# Mutating a helical minibinder against a DUF6933 domain-containing protein

The site on this DUF6933 domain-containing protein from Bacillales posed a problem of mixed chemistry. Its helices and loops presented aromatic and aliphatic side chains alongside acids, bases and exposed backbone, so a binder had to cover oily surface without stranding polar groups. All structures and outcomes here were computed by structure prediction, and none was measured in an assay.

Target sequence: MFIIGATQKVLKELQIAATDDVKVSKSLNEWHLNLFKIGRYQCLILINDLTLYSVVIPGVKKKDLANIGELLTHHLAENLLAEGIDSVLIEKFLEQGNEIVFTKTHNRSVVGVIIEIVKFIQIQYPTGKDIMGVVPVDLNKFNNGLIYSPTNYGNPNKLMKEHIQVAYSQPI

Starting minibinder, 74 residues: NDKKERKKRIKEIKKFLKSFKKTYKDVKELIEEVKKMKDIDKEEKKKKIEDLEDNLKKLAKRIKIIEKLLKKVQ

Co-folded model of the target and the binder:
């Protein structure tokens, strides 16, 4: 089960009700989500609470948001494959995304990292033409190659790969 | 309005450049602290230092990209 934290403003915009009393433990299944605009285009960012691995989806439409679970797991799979993670391990991990629970934001350091990434995208791609010309996998590889103090300057793509391997590589 | 927006964008780029350079310095200091640790398994310590050094190389490349962006916008 994926647990996704978002602000009340974002939850209202997504037309999603938050679940109260969700127990959080900073696990690999916990995420935060935000929305932002560049020009007229709505963009989505999803970030992992444990690894700070992030996925930005430019140009999200209302019909995509109506199926947000499929949108998120599809883009997660694409980006994790591009990181060189074994597809069998990715599939096992993304089974947790078959059930998604949304809750209020509950991690100020993760929210702070989202804000920083969004601002950094906005200075690189200030117009709608700029952001819609980006190959999303390349943008996400660049972002996930940065380092942040909450993970003791761990690299998000390396941390994500390592945690998925530890959790799902066990022999039967 | 365009000149004002460009000036604001340049200010934000400079802020990110400062932040990345500070992170670079902080990670260099962390590497030296890890080298001095004696409670850690030697192989685990070596791997942690190698990972941090690789992250410094990646950050240095990103600092260069930001510096190029700054020159292009100025």
């Amino acid at each position: 089960m994926f647990i996704i934290g978002a602000t009340q403003k974002v939850l209202k915009e997504l037309q999603i009700a938050a679940t109260d009393d969700v127990k959080v433990s900073k696990s690999l299944n916990e995420w935060h989500l935000n929305l932002f605009k560049i020009g007229r285009y709505q963009c989505l960012i999803l970030i992992n609470d444990l690894t700070l691995y992030s996925v930005v989806i430019p140009g999200v439409k209302k019909k995509d948001l109506a199926n947000i679970g499929e949108l998120l797991t599809h883009h997660l799979a694409e980006n994790l494959l591009a990181e060189g993670i074994d597809s069998v391990l990715i599939e096992k991990f993304l089974e947790q995304g078959n059930e998604i629970v949304f809750t209020k934001t509950h991690n100020r350091s993760v929210v702070g990292v989202i804000i920083e990434i969004v601002k950094f995208i906005q200075i690189q791609y200030p117009t709608g033409k700029d952001i819609m010309g980006v190959v999303p996998v390349d943008l996400n590889k660049f972002n996930n190659g940065l380092i942040y103090s909450p993970t003791n300057y761990g690299n998000p793509n390396k941390l994500m790969k390592e945690h998925i391997q530890v959790a799902y590589s066990q022999p039967i | 309005n365009d000149k004002k927006e460009r000036k604001k964008r340049i200010k934000e780029i400079k802020k990110f450049l400062k932040s990345f350079k500070k992170t670079y310095k902080d990670v260099k200091e962390l590497i030296e602290e890890v080298k001095k640790m004696k409670d850690i398994d030697k192989e685990e310590k070596k791997k942690k230092i190698e990972d941090l050094e690789d992250n410094l190389k990646k950050l240095a490349k990103r600092i260069k990209i930001i510096e190029k962006l700054l020159k292009k916008v100025q």

The binder faced the site with two helices. Helix 1 ran from target I123 past F120 to Y153, and helix 2 returned from target K158 past F142 to Q124. Each round mutated the best design so far and was compared with it.

## 1. D26T, L30A and R62F

Together, D26T, L30A and R62F gave a large predicted loss, and the model could no longer place the binder reliably. In helix 1, D26 had rested against target Y153, while L30 grazed N152 and Y153. In helix 2, R62 had lain along target F142, G145 and L146 and hydrogen-bonded to the F142 backbone. Phenylalanine cannot donate that bond, but no mutation could be blamed individually.

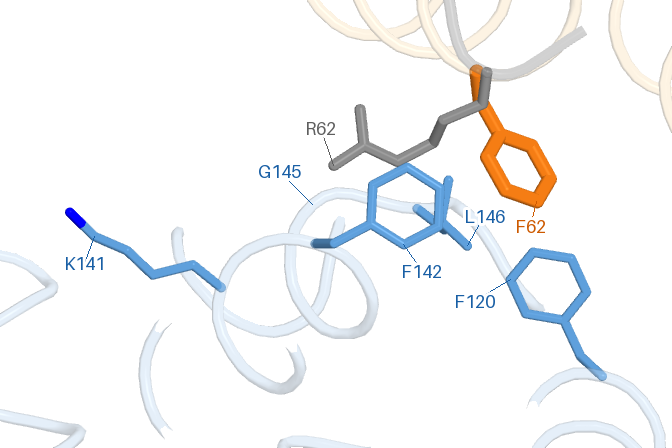
R62F near target F142, G145 and L146, with the old side chain in gray, the new one in orange and target residues in blue. In every panel, a dashed line is a polar contact in that particular model; a bond that most other predictions lack is treated as absent in the text.

## 2. K58Y

With K58Y in helix 2, the binder was more likely to bind, by the model, and the mutation was kept. K58 had placed its positive charge close to target K158. The tyrosine formed no consistent contact in this prediction, so the gain probably came from relieving repulsion.

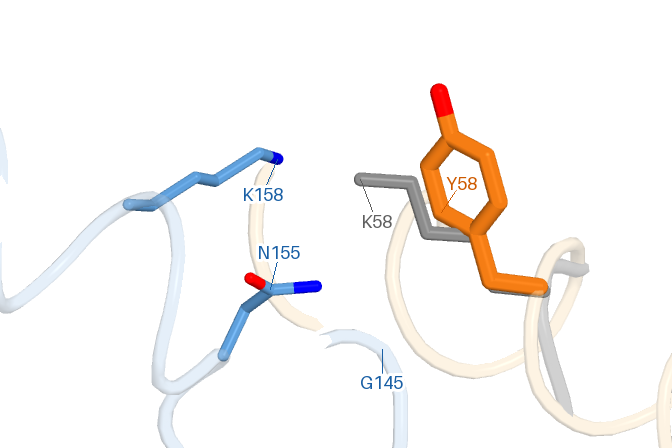
K58Y with target G145, N155 and K158.

## 3. N55D

N55D in helix 2 made binding far less likely, by the model. N55 had leaned on target I147 and hydrogen-bonded to the backbone of Y153, whereas the variant had no dependable binding mode. Aspartate has a similar shape but lacks the amide donor and carries a charge, either of which may have mattered in this background.

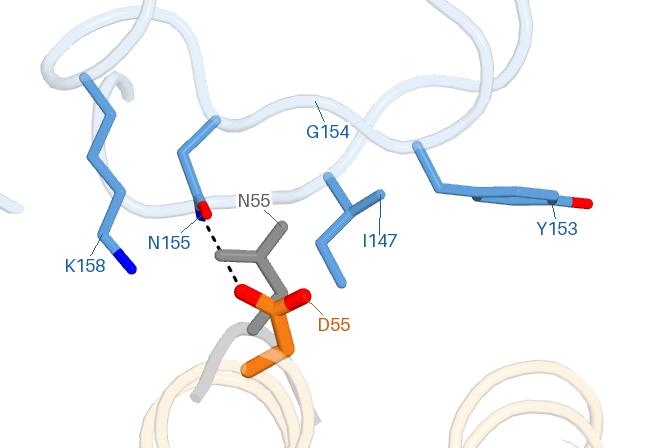
N55D among target I147, Y153, N155 and K158.

## 4. I66L

A predicted loss followed I66L in helix 2. Both isomers contacted target F120. Elsewhere, binder N55 gained a hydrogen bond to target N155, and binder V27 lost contact with Y153. Moving the side-chain branch may have shifted the helices, although the local contact did not explain the result.

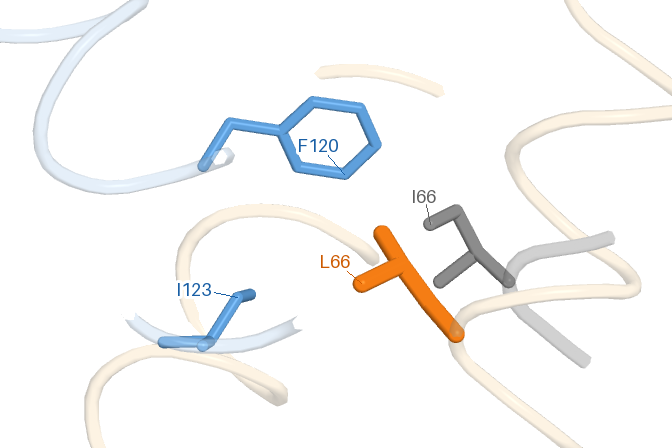
I66L beside target F120 and I123.

## 5. R9S, E12K and D54E

Combining R9S and E12K in helix 1 with D54E in helix 2 produced a large predicted loss, leaving the binder's position uncertain. R9 had hydrogen-bonded to the backbone of target I123 and touched P126, E12 had lain against I123, and D54 had formed a salt bridge with K158. Serine's short reach was one possible cause, inseparable here from the charge reversal and the longer acid.

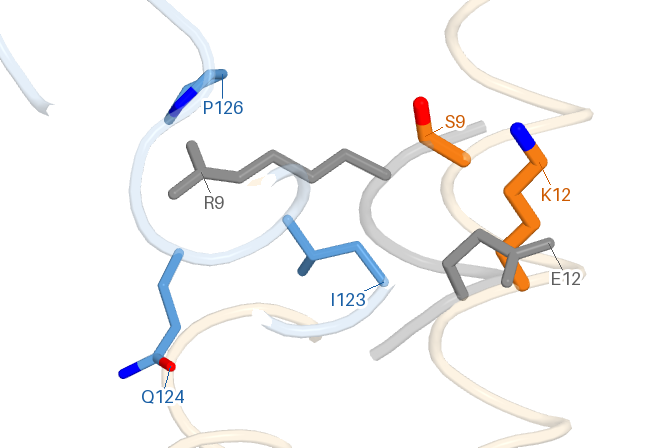
R9S and E12K near target I123, Q124 and P126.

## 6. L52I

The L52I variant was far less likely to bind, by the model. L52, in helix 2, had only brushed target N152 and Y153, yet no reliable complex emerged after the swap. Such marginal contacts did not account for the loss. Isoleucine's β-branch might have disturbed the binder's own helix packing.

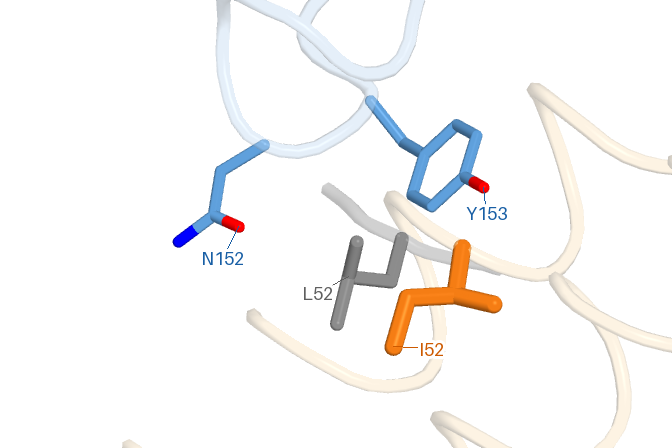
L52I with target N152 and Y153.

## 7. D26M

D26M in helix 1 also brought a large predicted loss. D26 made only glancing contact with target Y153 in the best design so far, and the methionine variant could not be positioned with confidence. The contacts offered no clear reason, although both variants that removed this aspartate had fared badly.

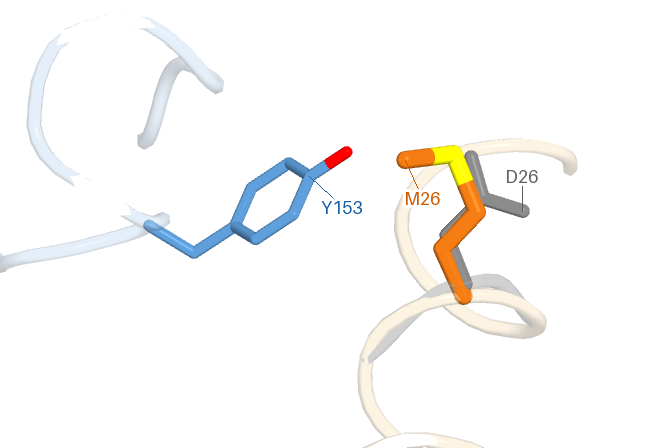
D26M beside target Y153, with the variant laid onto the earlier design's pose.

## 8. D54A

D54A in helix 2 left the predicted likelihood of binding essentially unchanged, and it was not adopted. The salt bridge from D54 to target K158 disappeared, and alanine made no lasting contact in its place. The pair evidently contributed little, as is common where water competes for surface charges.

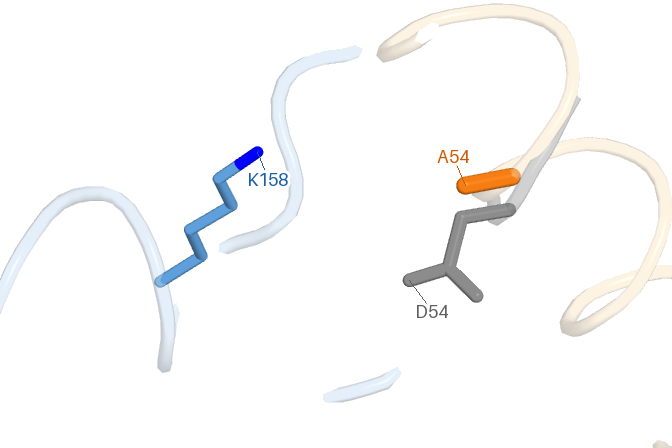
D54A and target K158.

## 9. I13V, F16W and N55Y

The model rated binding far less likely with I13V, F16W and N55Y, and found no convincing arrangement. In helix 1, I13 had contacted target I123, and F16 had nestled against K119, F120 and I123. In helix 2, N55 had met target I147 and the Y153 backbone. Valine could have left a gap, or either larger ring could have crowded the interface, but the effects were not separated.

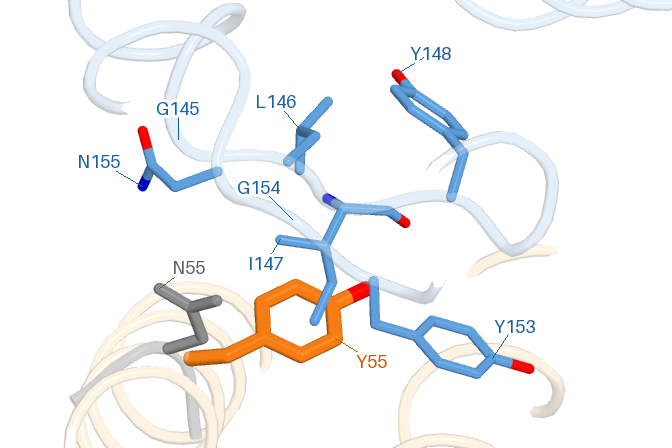
N55Y near target I147, Y153 and N155, with the variant laid onto the earlier design's pose.

## 10. R9N

On its own, R9N in helix 1 caused a large predicted loss. Arginine had reached the backbone of target I123 and the ring of P126, while the variant had no well-defined placement. Asparagine can also donate hydrogen bonds but was probably too short here, an explanation consistent with the serine variant in round 5.

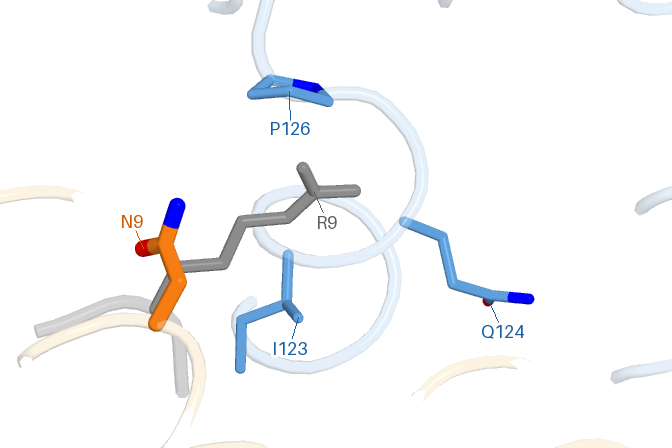
R9N with target I123, Q124 and P126.

## 11. T23R

T23R in helix 1 yielded a predicted gain and joined K58Y in the best design so far. Threonine had touched target I147 and Y153. Arginine kept the Y153 contact, formed a salt bridge with E116 and hydrogen-bonded to the I147 backbone. Its long stem and charged tip appeared to suit a spot where an aromatic ring, an acid and loop backbone converged. Binder L59 also came against target I147, and binder K15 was no longer close to the like-charged target K119.

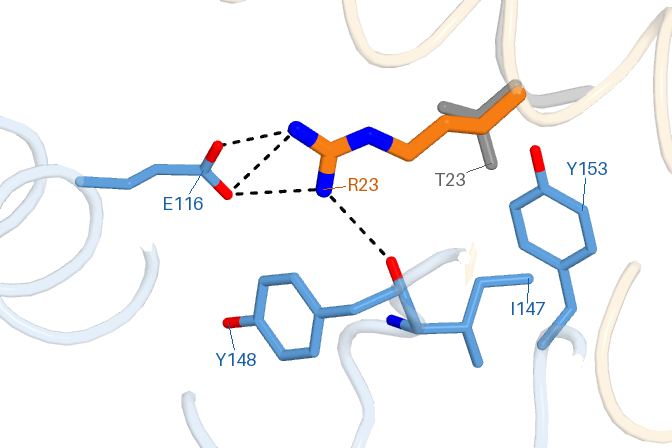
T23R among target E116, I147, Y148 and Y153.

## 12. N55D

In the design carrying R23, N55D gave a predicted loss, though a smaller one than in round 3. The asparagine's hydrogen bonds to the target Y153 backbone and K158 gave way to a salt bridge with K158. Binder D54 lost its own bridge to that lysine, binder R62 left G145, and binder L69 moved from Q124 to I123. The new ion pair thus seemed to displace an existing one at the cost of the backbone bond.

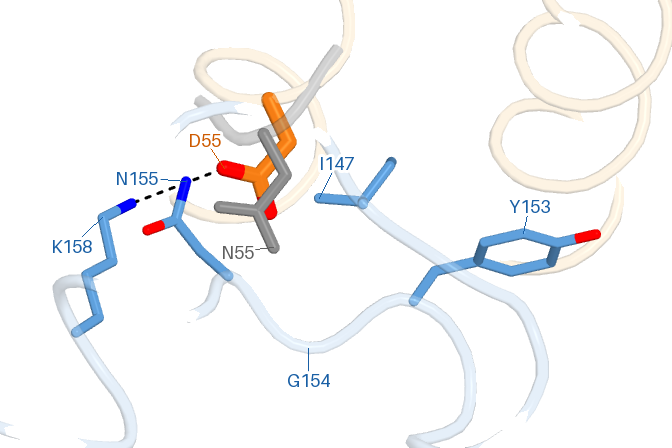
N55D near target Y153, G154, N155 and K158.

## 13. I66L

This time I66L made no appreciable difference to predicted binding, and isoleucine stayed. Contact with target F120 again persisted. Binder Y58 now touched target G145 while binder R62 no longer did, and binder L69 parted from Q124. Given round 4, tolerance of leucine appeared to depend on the surrounding interface.

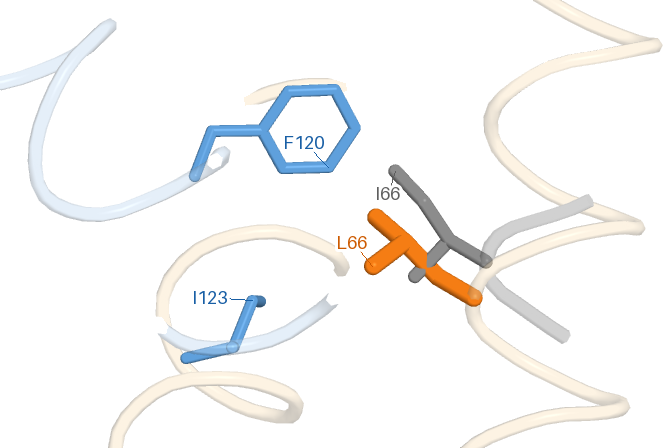
I66L with target F120 and I123.

## 14. L59A

Shortening helix 2 residue L59 with L59A left the binder less likely to bind, by the model. Alanine still touched target I147, as leucine had, and binder R23 gained contact there too. However, binder F20 lost contact with target F120. The leucine's bulk may therefore have supported neighbouring hydrophobic packing.

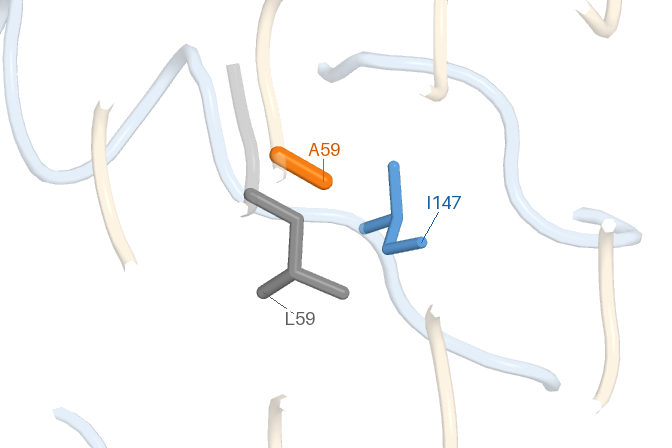
L59A beside target I147.

## 15. E12F, D51Y and L69I

A large predicted loss came from E12F in helix 1 combined with D51Y and L69I in helix 2. F12 settled against target I123, which E12 had only skimmed, and I69 retained leucine's contact with Q124. Y51 exchanged a salt bridge to target K158 for nonpolar contact with G154 and K158 and a hydrogen bond to the N155 backbone. Removing two acids from a lysine-rich binder may have been costly, but the contacts did not identify a cause.

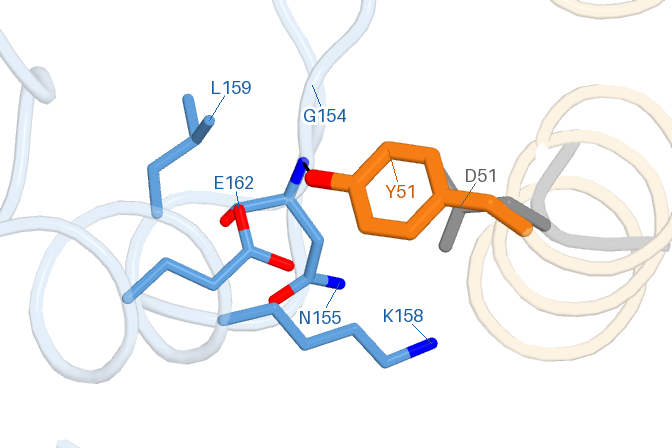
D51Y with target G154, N155, K158 and E162.

## 16. R9Y, S19R and Y58L

R9Y and S19R in helix 1, with Y58L in helix 2, made the binder more likely to bind, by the model, and all three were carried forward. Y9 preserved the contact and backbone hydrogen bond with target I123, though not the contact with P126, suggesting that reach mattered more than charge. R19 formed a salt bridge with target E116, where serine had no regular partner. Y58 had by now lain against target K158, whereas L58 just grazed G145 and N155.

Elsewhere, binder R23, L30 and L69 gained contact with target I147, Y153 and I123, respectively. Binder D26 lost its hydrogen bond and contact with Y153, and binder D54 its bridge to K158. The gain could not be assigned to any single mutation.

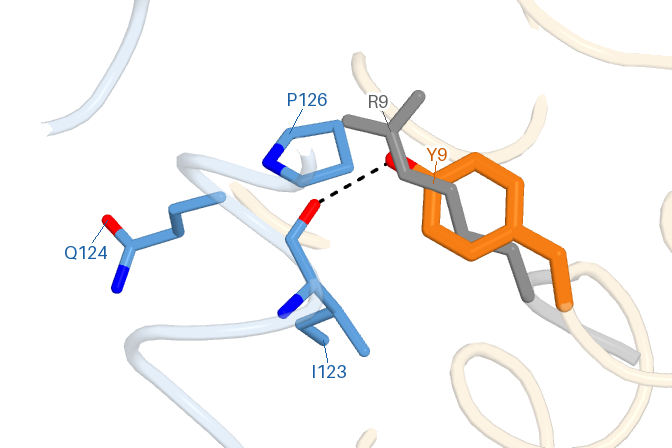
R9Y near target I123, Q124 and P126.

## 17. N55D

In this background, N55D was about neutral for predicted binding, and asparagine was retained. D55 kept contact with target I147 and lost the Y153 backbone bond, but it formed a hydrogen bond and close contact with N155 and a salt bridge with K158. Binder R23 lost its nonpolar contact with I147. The new interactions apparently offset the losses, which they had not done in earlier backgrounds.

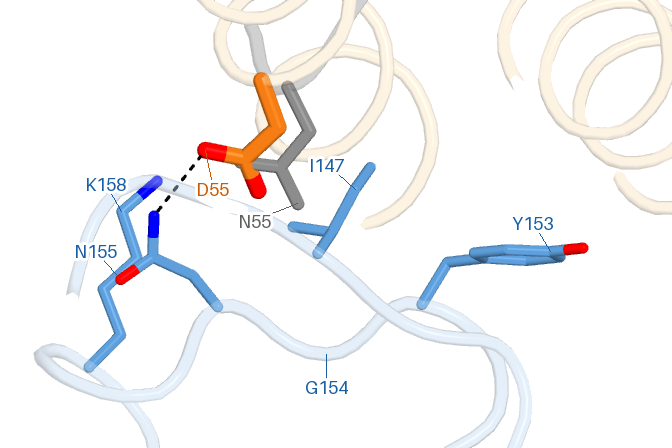
N55D surrounded by target I147, Y153, N155 and K158.

## What the predictions favored at this site

The best design overall came from round 16 and differed from the start by R9Y, S19R, T23R and K58L. Its interface was confidently modelled, and it represented a large predicted gain over the starting binder.

Final sequence: NDKKERKKYIKEIKKFLKRFKKRYKDVKELIEEVKKMKDIDKEEKKKKIEDLEDNLKLLAKRIKIIEKLLKKVQ

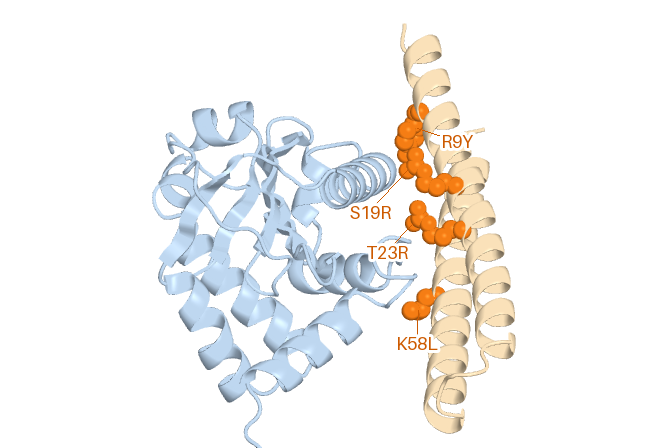
The whole final complex, with the target in pale blue, the binder in pale orange and side chains that differ from the start as orange spheres.

The predictions favored a hydrophobic centre, with binder I13, F16, F20, I65, I66 and L69 covering target F120, I123, F142 and L146, and binder V27 and L30 meeting Y153. Several of these positions were never varied alone, so their roles were inferred from the structure.

Around that centre, the model preferred side chains able to bond to target backbone: a long tyrosine or arginine at binder position 9 for I123, R23 for I147, N55 for Y153 and R62 for F142. Target E116 suited arginine, with direct support at binder position 23 and support only in combination at 19. Near target K158, an uncharged residue was favored at binder position 58, and binder D51 supplied the final salt bridge, while the one from D54 appeared dispensable.

The predictions argued against a short side chain at binder position 9, lysine at 58, alanine at 59, methionine at 26 and isoleucine at 52. Even the conservative-looking N55D and I66L were at best neutral, and were predicted losses in earlier backgrounds.